User: The target is a bacterial DUF7660 domain-containing protein, or one domain of it: MNLQDQIGEIDSKERLADLVAALLDDLVRNPQEWENVSLEGFLAAMEAWIRDMDGYYKNAGQPIPDMPTWRTLADILLAARVYE
The starting design is a 94-residue minibinder: SREELWEELRRAAREAFKFVRREAGGERLAALYPKIRALSKAFGDGDAERYEEIAEELFDDMREAVEEGNPEAVEELDEKRAEVRELIERIRAA

The predicted pose of the binder on its target:
Amino acid sequence: MNLQDQIGEIDSKERLADLVAALLDDLVRNPQEWENVSLEGFLAAMEAWIRDMDGYYKNAGQPIPDMPTWRTLADILLAARVYE
Amino acid sequence: SREELWEELRRAAREAFKFVRREAGGERLAALYPKIRALSKAFGDGDAERYEEIAEELFDDMREAVEEGNPEAVEELDEKRAEVRELIERIRAA
Repeated sequence: MNLQDQIGEIDSKERLADLVAALLDDLVRNPQEWENVSLEGFLAAMEAWIRDMDGYYKNAGQPIPDMPTWRTLADILLAARVYE
Repeated sequence: SREELWEELRRAAREAFKFVRREAGGERLAALYPKIRALSKAFGDGDAERYEEIAEELFDDMREAVEEGNPEAVEELDEKRAEVRELIERIRAA
């Protein structure tokens, strides 16, 4: 199951926590699908994504997040696996 | 070995993404995230044909981004594209 396909329903802290648990399981079972497997690499990717992310929302025709939502946090976590 | 070629390909692609972020700006690279994600999935699956398909589309988009952001850097991006193409060819031939 593609974790990205399930993100559209992250509308609460409980669902975000479930996503984080799924990310941990995915890292353990499918590390080859992650570009950023170390803590240092993951945090560096998070920083880069947070700085760049407006481009993603603009290209998708979505509002740029002014106030982060649970979905915004989920987007950051998912991107940090593979971004830059 | 085939595994070594895949790792070289991963590194070459990642260097291309860093290059695009530097030359075209982070927002232009983040706009391409869906294809970057799909490429990582194809890598993890070891699916060279799917990887090649996505890479061609992604480099077309990256070329457009670099042309908008720093057109003088397009030639260097084309060189990185050629490196990626060569590695894919070697993987498919192995």
What does the site look like?

Advisor: Nothing here is measured in a lab; structures and outcomes alike are computed predictions. Binder helix 2 lays A30, Y33 and P34 against a largely aromatic target patch of W49, Y56, A79, V82 and Y83. Binder helix 1 points R10, R14, K18 and R21 toward the target's acidic E35, D52 and E84. The starting design is the running best until a mutant beats it.

User: After L29R, how well does this binder bind?

Advisor: Far less well, by prediction. Leucine rests against target Y83. Arginine keeps that contact, adding a hydrogen bond to it and a salt bridge to target D52. However, binder R14, R21 and A30 lose contact with target N36, A48 and W49 respectively, which may outweigh the gains.

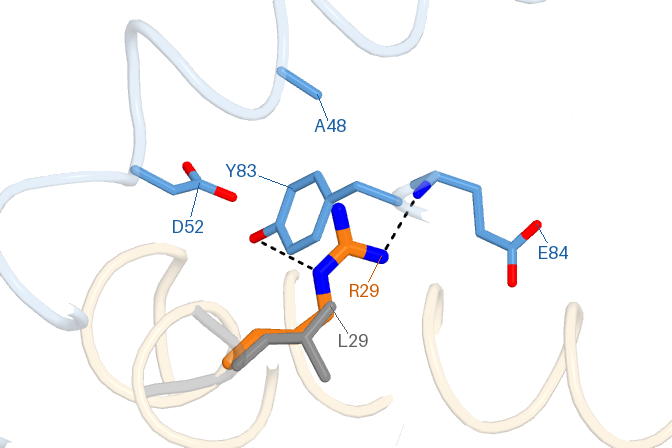
L29R, with the old side chain in gray, the new one in orange, and target residues including D52 and Y83 in blue. Throughout, dashed lines are the polar contacts of just the one model drawn; the text counts only contacts that most of the models share.

User: Does A30G with I36V improve binding?

Advisor: No, predicted binding is far worse. Binder A30 nestles against target W49, D52 and Y83, while binder I36 grazes target V82. The mutant cannot be placed reliably. Glycine removes a packing methyl and may loosen the helix, though neither mutation is isolated.

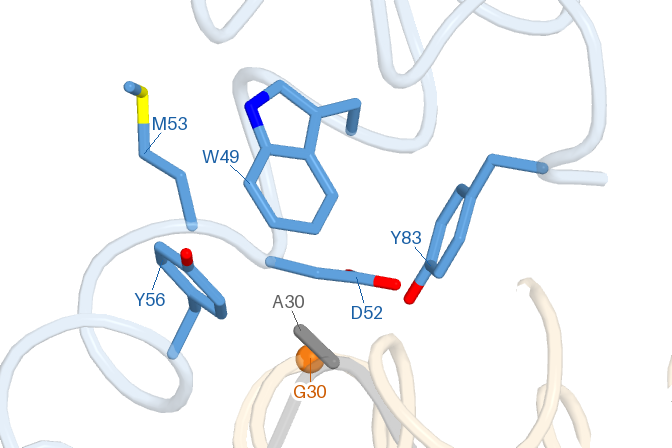
A30G beside target W49, D52 and Y83.

User: Is the R21A mutant stronger or weaker than the running best?

Advisor: Much weaker, as modelled. Arginine lies against target A48 and E84 and forms a salt bridge with D52. With alanine, no dependable complex emerges, suggesting that this position needs reach and positive charge.

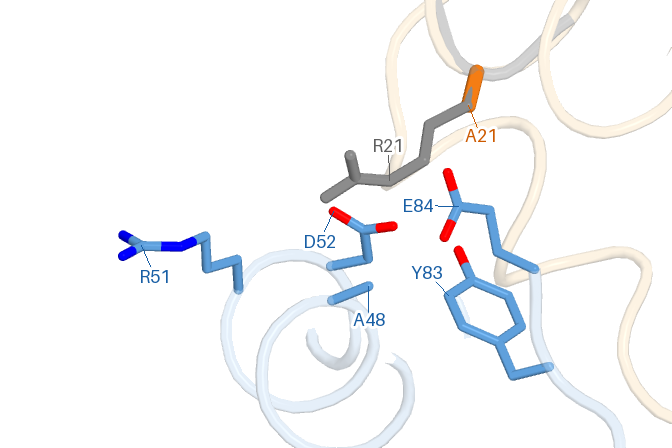
R21A overlaid on the earlier pose, near target A48, D52 and E84.

User: Are E27Q, A30F and R37Q together a help, a hindrance, or neither?

Advisor: A large predicted hindrance, with no clear binding arrangement. Binder E27 pairs with target K58, and binder R37 hydrogen-bonds to target Q4. Glutamine cannot keep that salt bridge, and phenylalanine probably overfills alanine's niche, but the effects cannot be separated.

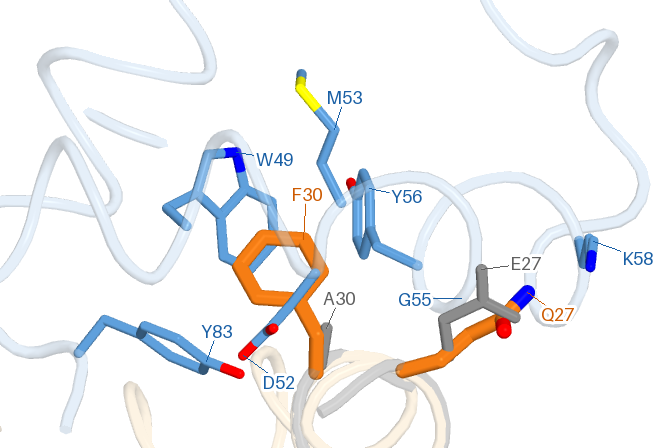
A30F and E27Q on the earlier pose, with target W49, Y56 and K58.

User: Is the mutant with R21K and R37V a stronger binder?

Advisor: Yes, it is predicted to be stronger, and it becomes the running best. Lysine keeps the salt bridge to target D52 and hydrogen-bonds to the E84 backbone. Valine gives up arginine's hydrogen bond to target Q4 and only skims the surface. Binder Y33 gains contacts with target Q4 and the A79 backbone, perhaps because a smaller neighbour lets it settle, though either mutation could be responsible.

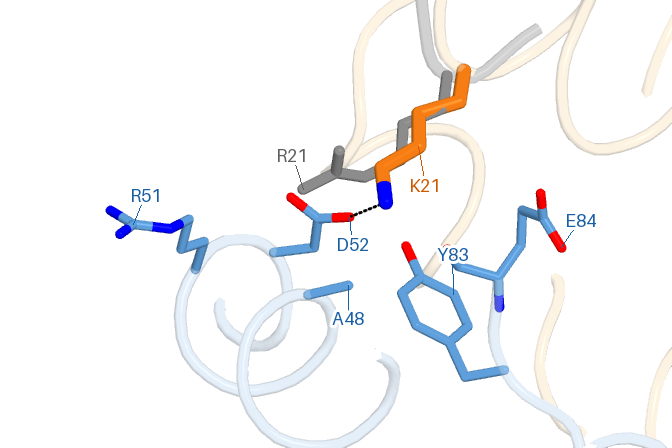
R21K near target D52 and E84.

User: Would A30L make it hold the target more firmly?

Advisor: No, the expected grip is far weaker, and the binder finds no convincing position. This mutation stands alone, so alanine's space against target W49, D52 and Y83 appears too tight for leucine.

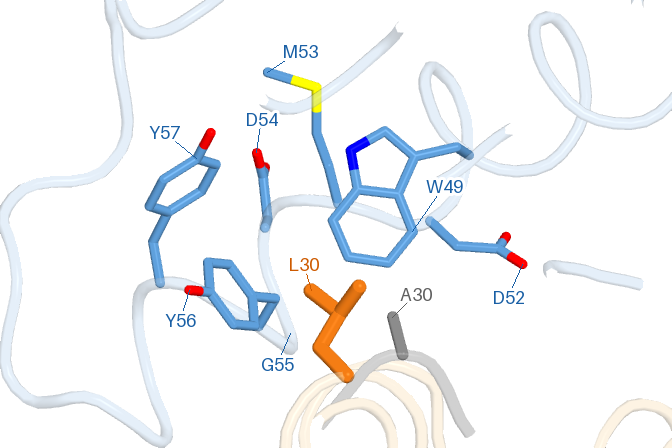
A30L superimposed on the earlier pose, among target W49, D52 and Y56.

User: How is binding after R10Y, A30V and K41Y?

Advisor: Probably much poorer, with no trustworthy modelled complex. The tyrosines remove the charges that pair binder R10 with target E35 and binder K41 with target E33, while branched valine may crowd alanine's niche. Any of these could contribute.

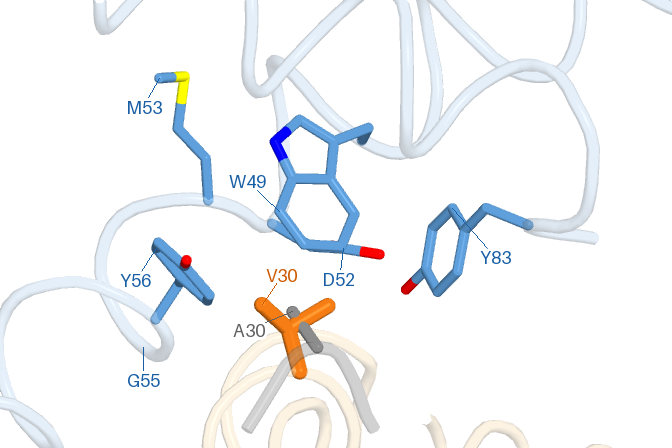
A30V with target W49, D52 and Y83.

User: Does D45R make it bind better?

Advisor: No, predicted binding stays about the same, so D45 remains. Arginine turns a like-charge encounter with target E33 into a salt bridge. That looks favourable, but charge pairs at an interface's edge often add little because water competes for them.

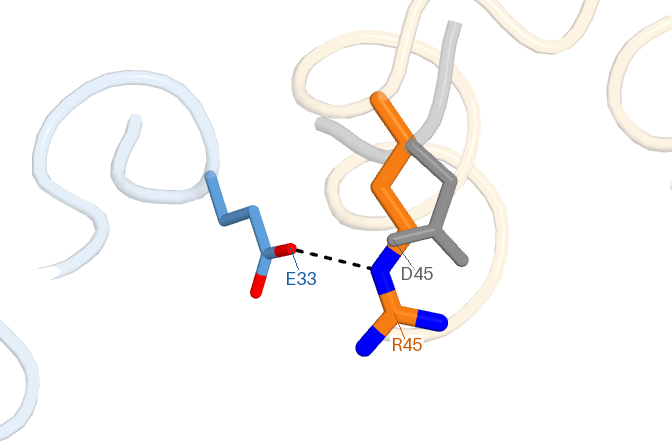
D45R opposite target E33.

User: Which describes E27T with A31T and Y33V, stronger or weaker?

Advisor: Far weaker, by prediction. Binder Y33 spans target Q4, W49, Y56, A79 and V82, hydrogen-bonding to Q4 and the L78 and A79 backbones. Valine reaches only target W49, A79 and Y83, without those bonds. Binder T27 loses the salt bridge to target K58, and binder T31 the backbone bond to target N59. Losing the ring plausibly matters, but it is not isolated.

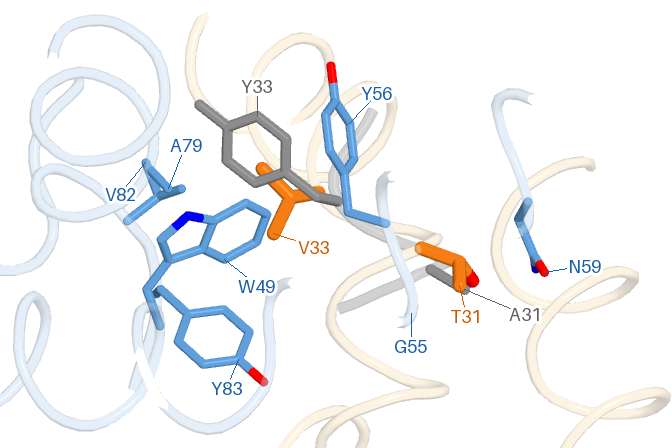
Y33V and A31T near target W49, Y56, N59 and A79.

User: What is your verdict on R14D with E27K?

Advisor: A major hindrance in the prediction, leaving the binder's placement uncertain. Binder R14 pairs with target E35 and E84, and binder E27 with target K58. Reversing both charges likely turns those attractions into repulsions.

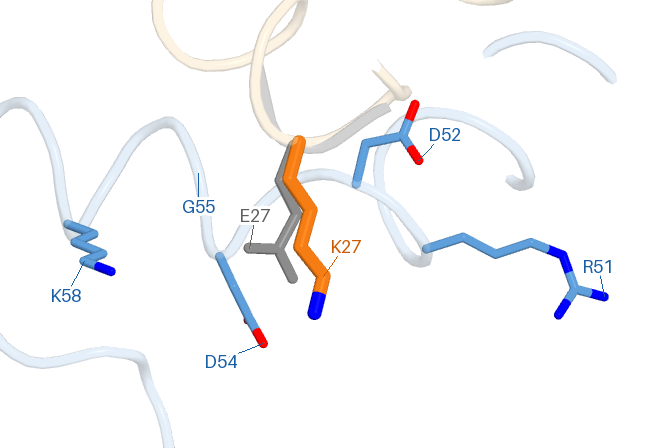
E27K beside target D52, D54 and K58.

User: Is the mutant with A30N and V37Q stronger?

Advisor: No, it is computed to be much weaker. Asparagine adds contacts with target M53, G55 and Y56, while glutamine stays as peripheral as valine. Binder G26 and L29 both lose their hold on target Y83, so the larger residue at 30 may displace its neighbours.

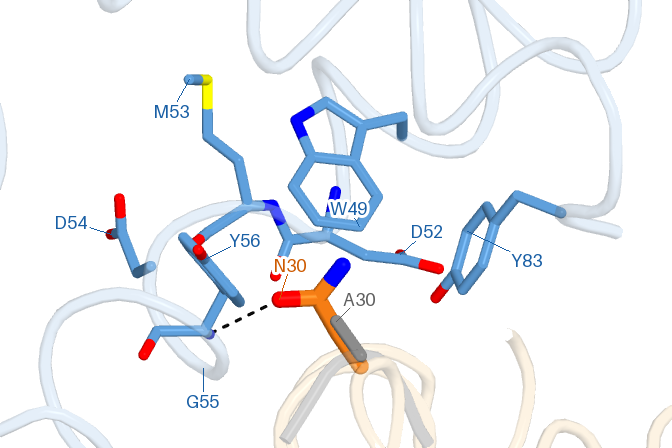
A30N among target W49, M53, Y56 and Y83.

User: Would K21H, A30F and A31N give a firmer hold?

Advisor: No, a far looser one is predicted, with no settled arrangement. Histidine, shorter and mostly neutral, is unlikely to keep lysine's salt bridge to target D52. Phenylalanine again adds bulk at 30, and asparagine may disturb binder A31's fit against target N59.

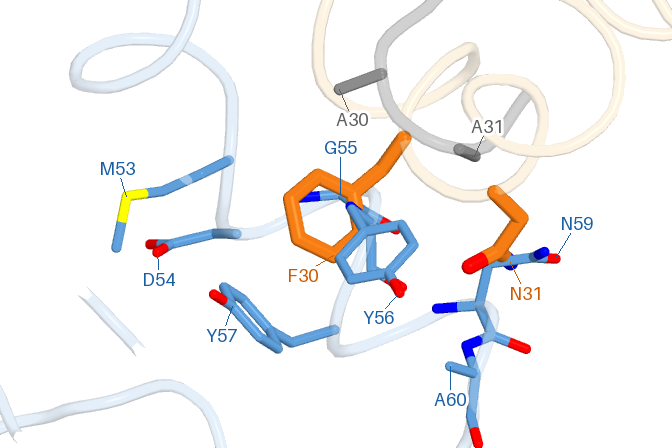
A30F and A31N laid onto the earlier pose, near target G55, Y56 and N59.

User: How well does it bind after R14Y, L29F and A31H?

Advisor: Much less well, as modelled. Tyrosine touches target E35 and bonds to the V82 backbone, but forfeits arginine's salt bridges. Phenylalanine still meets target Y83, although binder G26 loses its bond there. Histidine reaches target Y56 but drops the backbone bond to N59. The lost polar contacts may explain the decline.

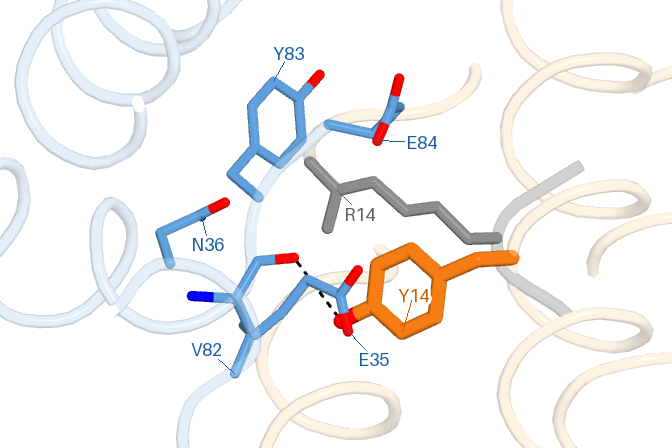
R14Y near target E35, V82 and E84.

User: Does A31Q with Y33R improve binding?

Advisor: No, expected binding falls sharply, and no reliable complex is predicted. Binder A31 sits against target N59, and binder Y33 covers the patch around target W49 and Y56. Arginine would put a charge on that mostly nonpolar surface, though glutamine may share the blame.

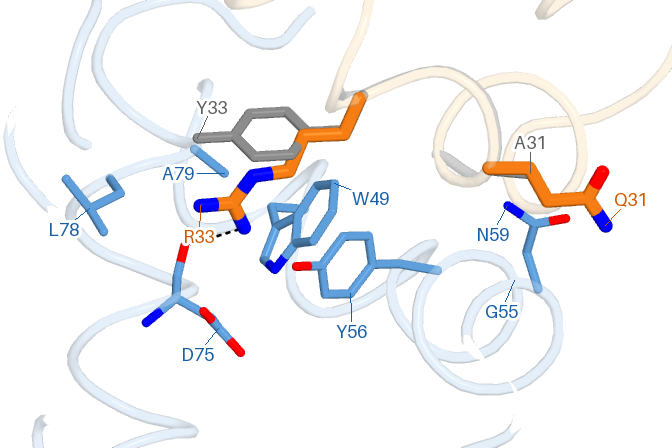
Y33R and A31Q with target W49, Y56, N59 and A79.

User: Stronger or weaker with R14Y, I36V and F43Q?

Advisor: Weaker, by prediction. Tyrosine again loses the salt bridges to target E35 and E84, a plausible cause. Valine sits more snugly on target V82 than isoleucine does, while glutamine drops phenylalanine's faint contact with target Q32. Binder Y33 also loses touch with target Q4.

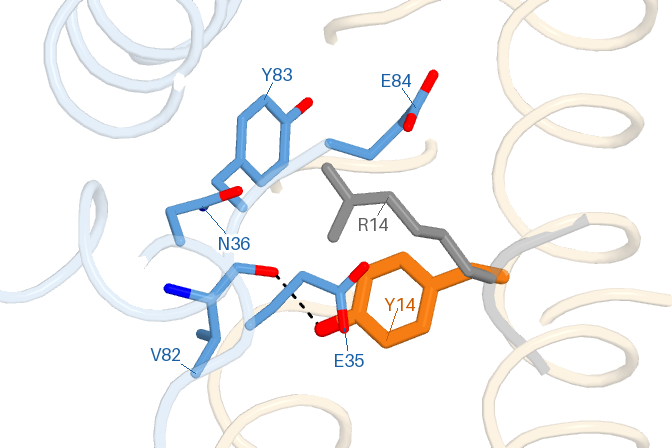
R14Y beside target E35, N36 and E84.

User: Do K18R, K21R and V37L help, hinder, or neither?

Advisor: They help predicted binding, and this mutant becomes the running best. Binder R18 adds a salt bridge to target E84, which lysine only rests against. Binder R21 keeps target D52 and trades the E84 backbone bond for contact with A48. Leucine presses on target Q4 and V82, which valine hardly reaches. The credit belongs to the set.

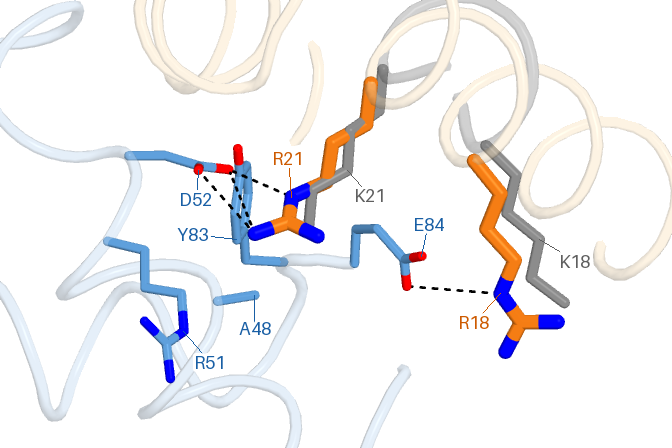
K21R and K18R near target A48, D52 and E84.

User: Is the F17R mutant a stronger binder?

Advisor: Yes, stronger as computed, so it takes over as the running best. Phenylalanine makes no consistent target contact, whereas arginine forms salt bridges with target E35 and E84. Binder R10 loses its own bridge to E35 and its bond to the target W34 backbone, but the exchange appears worthwhile.

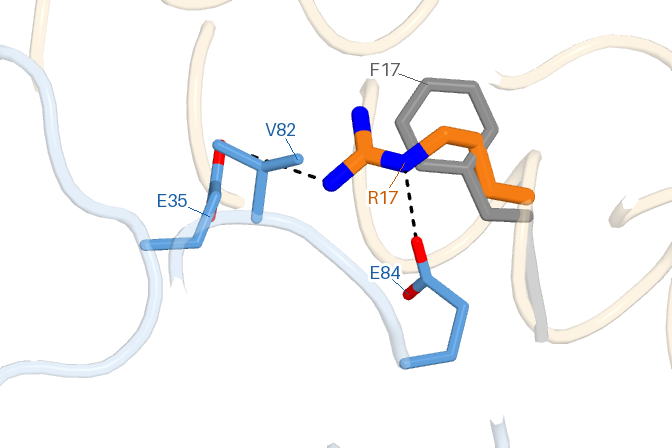
F17R with target E35, V82 and E84.

User: Would it hold more firmly with R18K and E27D?

Advisor: No, about as firmly by prediction, so the running best stands. Lysine loses the salt bridge to target E84, and aspartate loses the one to target K58, along with the like-charge approach to target D54. The contacts don't fully explain why so little changes.

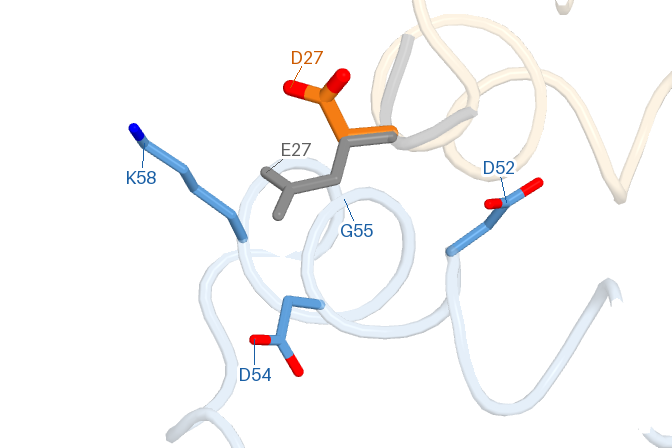
E27D near target D52, D54, G55 and K58.

User: Which design comes out best overall?

Advisor: The one carrying F17R, K18R and R37L relative to the start: SREELWEELRRAAREARRFVRREAGGERLAALYPKILALSKAFGDGDAERYEEIAEELFDDMREAVEEGNPEAVEELDEKRAEVRELIERIRAA
It is predicted to bind far better than the starting design, with a confidently modelled interface.

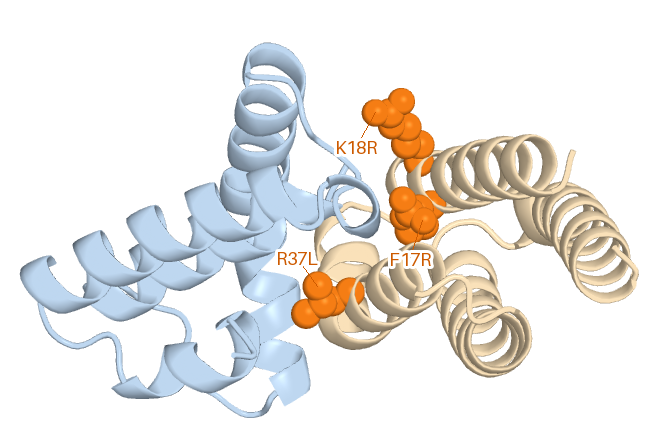
The whole final complex, with the target pale blue, the binder pale orange, and side chains that differ from the start as orange spheres.

User: What does this target want from a binder?

Advisor: On binder helix 1, the predictions favor long, positive side chains: arginine at 14 and 17 for target E35 and E84, and arginine or lysine at 21 for target D52. Single mutations support this at 17 and 21, while the evidence at 14 comes from combinations. Binder positions 18 and 45 seem more tolerant.

On binder helix 2, they favor a close fit: leucine at 29 against target Y83, and alanine at 30 in the niche by target W49. Combined mutations also point to an acidic residue at 27, alanine at 31, tyrosine at 33 across the aromatic patch, and an aliphatic residue such as leucine at 37.

They disfavor replacing binder A30, removing the Y33 ring, or stripping the positive charge from 14 or 21. A new salt bridge is no guarantee of stronger predicted binding, especially when neighbouring contacts are lost to make it.